Mutating a minibinder against the ascorbate-specific PTS system EIIA component from Fusobacterium

Target sequence: MLEKDIRSKVNIIDSIENWEKAIKLAAKPLLLDNSVTENYVRAMVNNVRKFGAYIVINDTIALAHSRPEDGVMRNCLSLLKINEGVVFDENLGDKVYLIFVLGAVSNRSHIDILLKLMEIIDNHDMVQRLIDATSIATLIEILQEVI

Starting binder: MDEEKKIKYFARPFSFLKVIFGDEEDSEFFKKIKEFLKSKGLDYEQYEDEFKKQKKKLLKKRDEVEEEKEEEEQ

Modelled complex:
Amino acid sequence: MLEKDIRSKVNIIDSIENWEKAIKLAAKPLLLDNSVTENYVRAMVNNVRKFGAYIVINDTIALAHSRPEDGVMRNCLSLLKINEGVVFDENLGDKVYLIFVLGAVSNRSHIDILLKLMEIIDNHDMVQRLIDATSIATLIEILQEVI
Amino acid sequence: MDEEKKIKYFARPFSFLKVIFGDEEDSEFFKKIKEFLKSKGLDYEQYEDEFKKQKKKLLKKRDEVEEEKEEEEQ
């Protein structure tokens, strides 16, 4: 089960300079409450450097995560919505508007959380509602329909 | 919306997960994915082919990075 106080884990900004800063900002609430360590944030950034933009799930959503051993203290999830979007792969040019950061303490927890996120991503109407949302309260209401 | 595109997107996070966790046997991993795909009416064989393809690409990139680090430490 993901963190019950999701209100502090959902944020909206207008724009950001690049994907690396976006991942770091999306992870910041999880750093502040000690759900993940600084090493975990570094590991997620290094994964994108190493493997490319494979964390981009569809054209508009990225899912940043790494191994529990890299620094997950408890199961957690955060969402950063970027109104203007951010590019992860300059060759494709597609903008990511929704960045989820996932921390899971075990392989079983990873699979379970990923499958829940896939239910959201497969729901075209729900994704559009998330992208169109203008308040944190609205984002939380939509997420609570699934999580 | 395209089923081929859906399969590609669904394989992406799980192929990545397997690369960072290693190839340890995990029958629950594949059972849960199979059940999810069945609930969406998607073909598991097409998913498995795409998953293996994506995993192979990621492993190749991982091996290339490890080679570069070894050369720098000489």

All structures and outcomes were computed rather than measured, with each mutation's effect inferred from a prediction of the complex.

Round 1 tried K6R, and what it did, basically, was boost predicted binding. Arginine kept the lysine's salt bridge to target Asp122, perhaps with better reach and hydrogen-bond geometry. Elsewhere, binder Arg12 gained contact with target Ile57, while binder Lys32 and Lys40 lost some packing. K6R was carried forward.

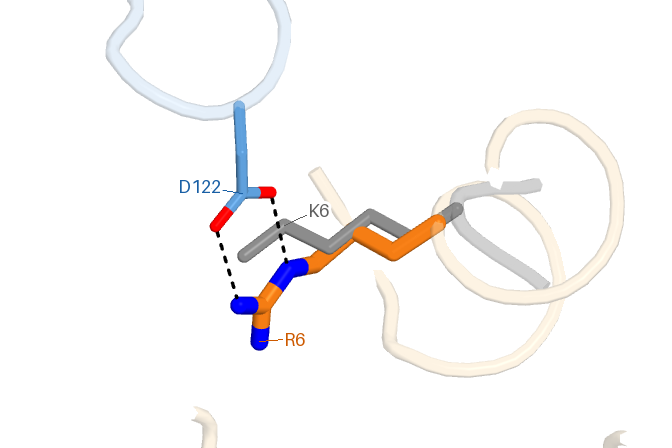
K6R beside target Asp122, with the old side chain gray, the new one orange and target residues blue. These views use one predicted model apiece and draw its polar contacts as dashes; the text counts only contacts that most of the models share.

In round 2, with L58G+K61I, predicted association was strongly disfavored relative to the running best. Binder Leu58 had rested against target Phe51 and Tyr54, and glycine held neither, although the new Ile61 settled against Phe51. Glycine may have both uncovered this aromatic patch and loosened the third helix. The pair was dropped.

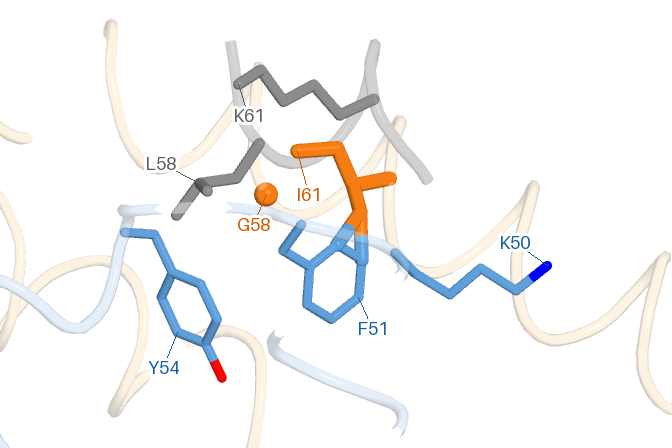
L58G and K61I near target Lys50, Phe51 and Tyr54.

I'd call Y9N, in round 3, a predicted winner for binding. The smaller asparagine still lay against target Ile57 and Asn58, but traded the tyrosine's hydrogen bond to Asp59 for one to the Asn58 backbone. A short amide seemed to suit this loop. Y9N joined the running best.

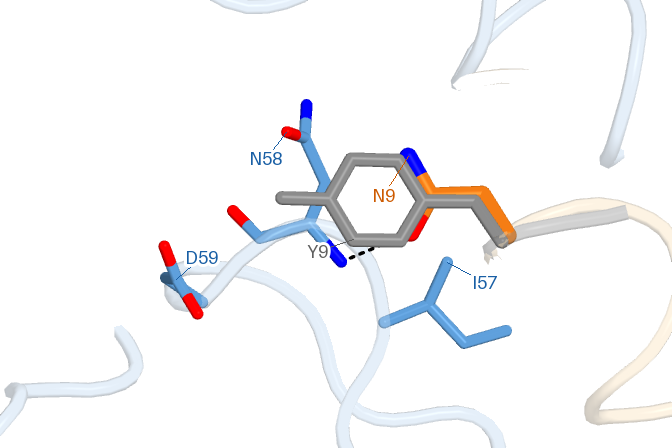
Y9N beside target Ile57, Asn58 and Asp59.

Round 4 tried F16A+L17F+F36M, which basically left predicted binding as it was. Alanine at binder position 16 lost target Asn47, Phe51 and His65, retaining only Tyr54. The new Phe17 spread from target His110 to Asn107 and Ile111, and Met36 preserved its predecessor's contacts. Gains may have offset losses, and none of the mutations was kept.

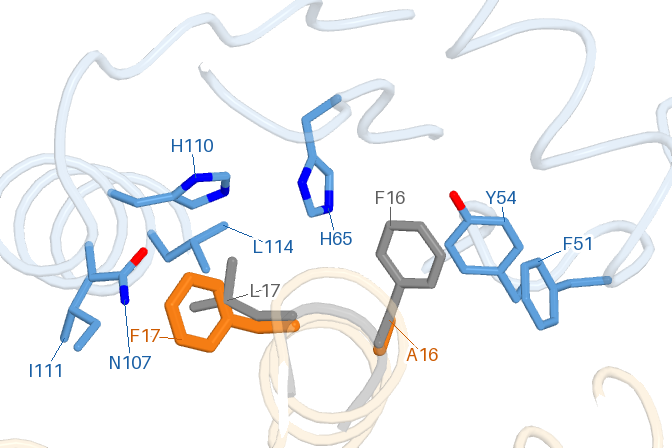
F16A and L17F among target Phe51, Tyr54, His65, Asn107, His110 and Ile111.

For round 5's binder, carrying F10Y+K40H, modelled association was less favorable than for the running best. Binder Tyr10 added a hydrogen bond to target Asp122, but His40 replaced a salt bridge to target Glu119 with a hydrogen bond and packing. Binder Pro13 and Phe14 also lost target Met118. Those losses possibly outweighed the added bond, and the pair was discarded.

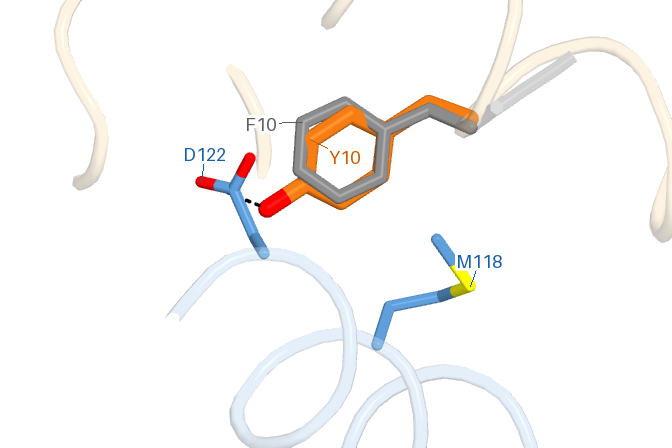
F10Y beside target Met118 and Asp122.

I'd call round 6's F10A+R12K+F21Q a winner in the predictions. Binder Ala10 gave up target Asp122 and only grazed Met118. Lys12 kept the hydrogen bond to the target's Val56 backbone and the contact with Ile57, but lost Tyr54. Gln21 exchanged the ring's packing on target Arg67, Pro68, Asn107 and His110 for hydrogen bonds to the last two, a plausible fit for a polar edge. All three were carried forward, with no way to divide the credit.

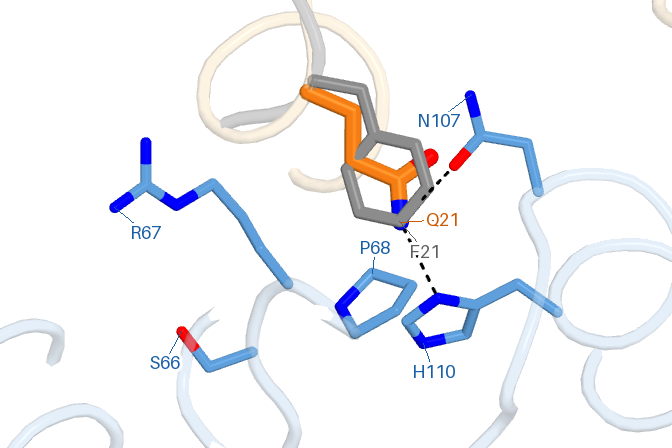
F21Q near target Arg67, Pro68, Asn107 and His110.

What N9E+E28R+K32R did in round 7 was sharply reduce predicted binding. Binder Glu9 kept the backbone bond to target Asn58 but lost Ile57, and binder Lys5 lost its salt bridge to target Asp59. Arg32 still paired with target Asp112, shifting its packing from Ile111 to Leu115, while Arg28 put a positive charge close to target Arg108. Repulsion there, and perhaps from an acid near Asp59, could explain the drop. The set was rejected.

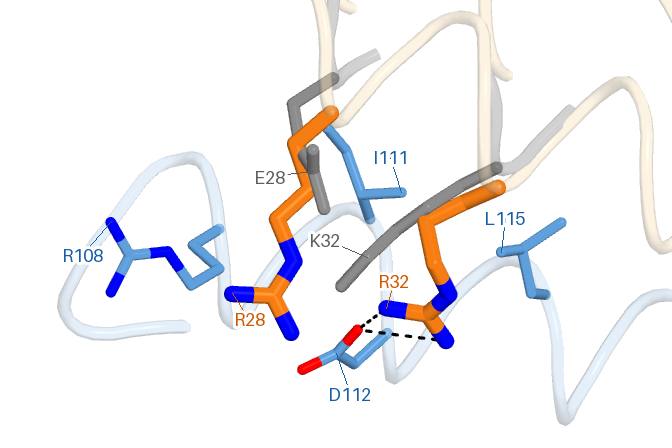
E28R and K32R near target Arg108, Ile111, Asp112 and Leu115.

With R62Q in round 8, computed association was on par with the running best. Glutamine leaned on target Phe51 as arginine had, suggesting that this contact did not need a charge. The binder kept Arg62.

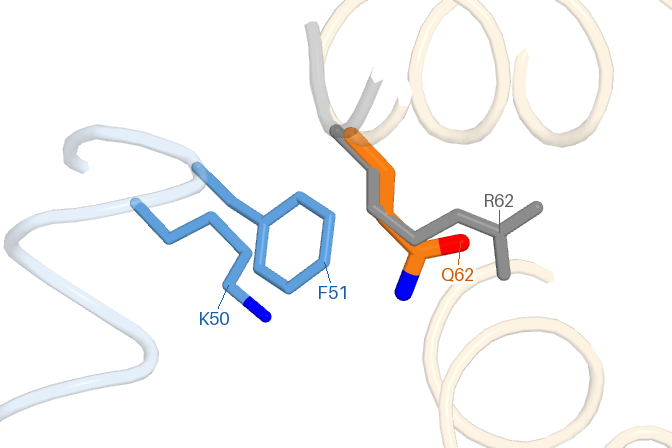
R62Q beside target Lys50 and Phe51.

I'd call E25D, in round 9, neutral for predicted binding. The glutamate, in a binder loop, had only brushed target Asn107, and the shorter aspartate made no lasting contact. Small packing shifts elsewhere brought no net benefit, and the mutation was set aside.

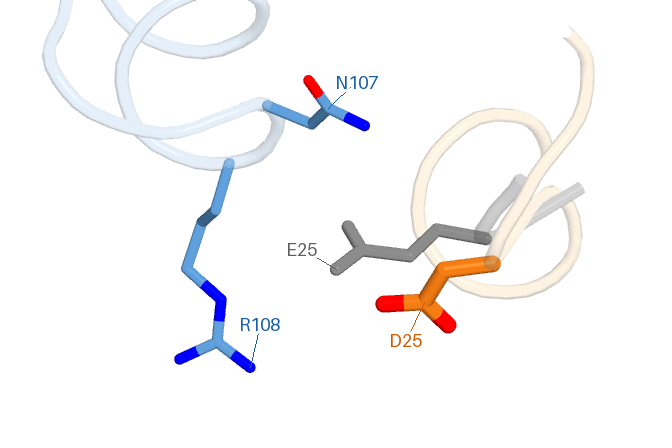
E25D near target Asn107 and Arg108.

Round 10 tried Q21L, which left modelled binding essentially unchanged. Leucine gave up the hydrogen bonds to target Asn107 and His110 and instead lay against Arg67 and Asn107. Those bonds were apparently replaceable, which cautioned against crediting them for the gain in round 6. Gln21 stayed in the binder.

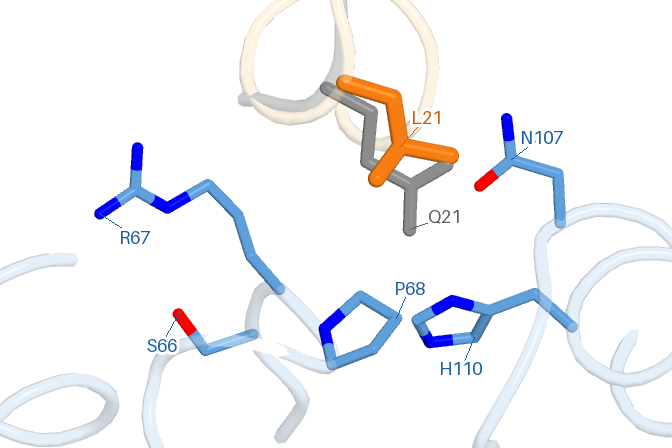
Q21L near target Arg67, Asn107 and His110.

For the binder carrying E24Y in round 11, predicted association roughly matched the running best. Both side chains merely skimmed target Asn107, so the ring apparently found little to cover from this loop. Binder Phe14 exchanged target Met118 for Ile111. The mutation was not kept.

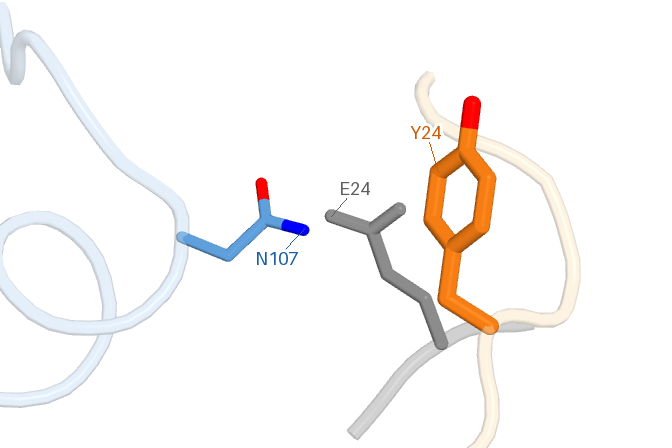
E24Y near target Asn107.

I'd call round 12's M1G+F14E+E24D a heavy loser for predicted binding. The variant could not be placed reliably on the target, so its contacts were unknown. Binder Met1 and Glu24 had made little contact, whereas Phe14 had sat against target Leu114, Leu115 and Met118. Forcing a charge onto that hydrophobic surface was the likeliest cause, though it was not tested alone. All three were dropped.

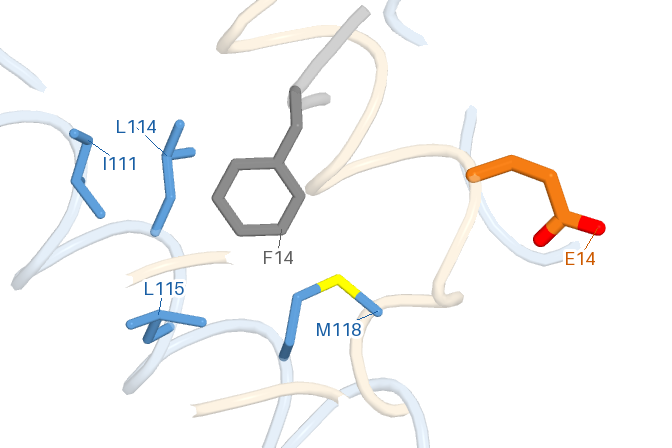
F14E, laid onto the earlier design's pose, beside target Ile111, Leu114, Leu115 and Met118.

What F16T+Q21I did in round 13 was reduce expected binding. Binder Phe16 had spanned target Asn47, Phe51, Ile55 and His65, whereas threonine reached only Tyr54. Ile21 left the hydrogen bonds to target Asn107 and His110 for contacts with His65, Ser66 and Arg67. Losing the ring probably hurt, this time without the larger residue 17 that may have compensated in round 4. Neither mutation was kept.

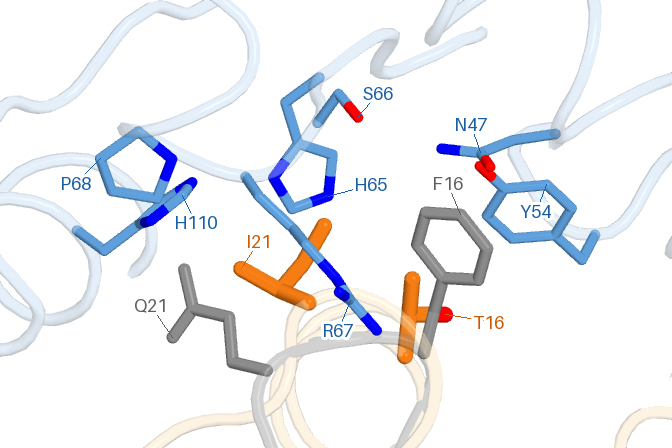
F16T and Q21I among target Asn47, Tyr54, His65, Ser66, Arg67 and His110.

In round 14, with P13A+V65F, predicted association was favored over the running best. Binder Ala13 touched target Ile57 where proline had touched Leu114 and Met118, and Phe65 extended the valine's contact with target Lys50 to Arg49. Binder Asn9 also gained another hydrogen bond to target Asn58. Removing a proline may have relaxed the first helix, and the ring may have usefully covered the two long side chains, but the effects were not separated. Both were carried forward.

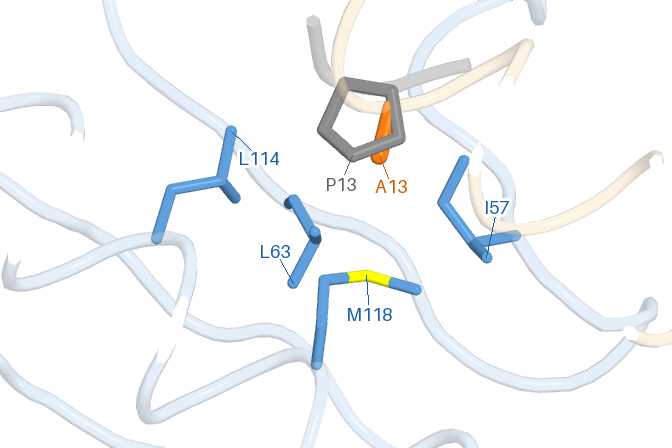
P13A near target Ile57, Leu63, Leu114 and Met118.

I'd call E25Y, in round 15, a draw for predicted binding. Neither residue held steady contact with the target, and binder Gln21 lost its hydrogen bond to target Asn107 at no evident cost. The running best stood.

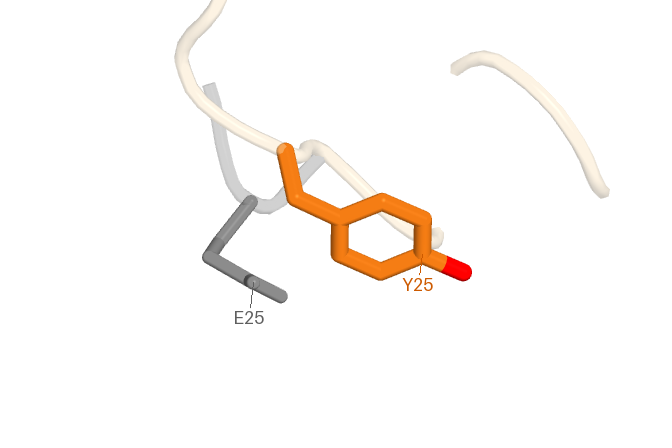
E25Y, with no target residue close enough to be drawn.

Round 16 tried K40R+Q54I, which basically left computed binding where it was. Binder Arg40 moved the salt bridge from target Glu119 to Asp122, so either acid seemed an adequate partner. Binder Ile54 still rested on target Tyr54 but lost the glutamine's hydrogen bond, while binder Lys61 gained contact with that ring. The pair was not adopted.

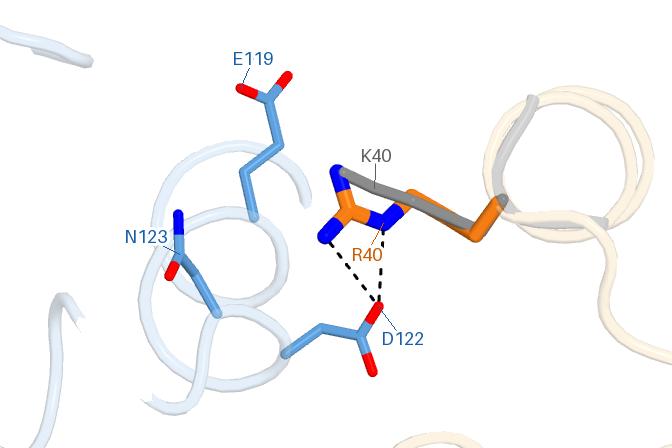
K40R near target Glu119, Asp122 and Asn123.

The best design overall came from round 14 and carried K6R+Y9N+F10A+R12K+P13A+F21Q+V65F. Its predicted binding was far better than the starting binder's, and its interface was modelled with confidence.

Final binder: MDEEKRIKNAAKAFSFLKVIQGDEEDSEFFKKIKEFLKSKGLDYEQYEDEFKKQKKKLLKKRDEFEEEKEEEEQ

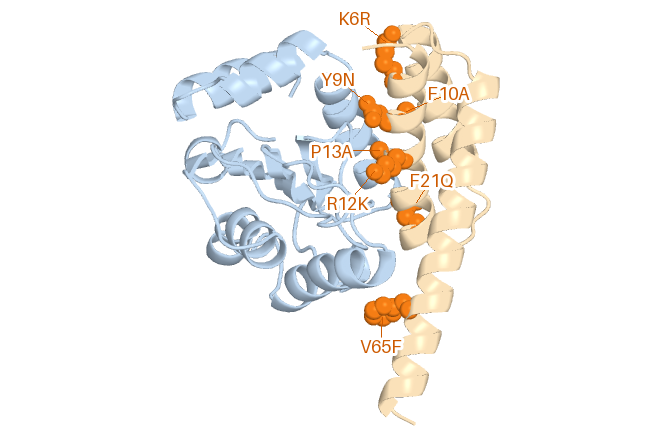
The final complex, with the target pale blue, the binder pale orange and side chains that differ from the start as orange spheres.

The predictions favored hydrophobic cover for two target patches. Binder Phe14, Leu17 and Phe36 met the helical face formed by target Ile111, Leu114, Leu115 and Met118, while binder Phe16 and Leu58 covered target Phe51 and Tyr54, with Phe65 nearby on target Arg49 and Lys50. Along the target's Val56 to Asn58 loop, they favored a short amide at binder position 9 and a lysine at 12 bonding to the backbone, with alanines at 10 and 13. Positive binder side chains at 5, 6, 32 and 40 paired with target Asp59, Asp122, Asp112 and Glu119, respectively. Binder position 21 accepted glutamine or leucine, and 24, 25 and 62 tolerated the changes tried.

The mutations to avoid all came in combinations, so their individual blame remained an inference. The predictions argued against a charge at binder position 14, glycine at 58, shrinking 16 without compensation, an acid at 9, a positive charge at 28 beside target Arg108, and tyrosine at 10 together with histidine at 40.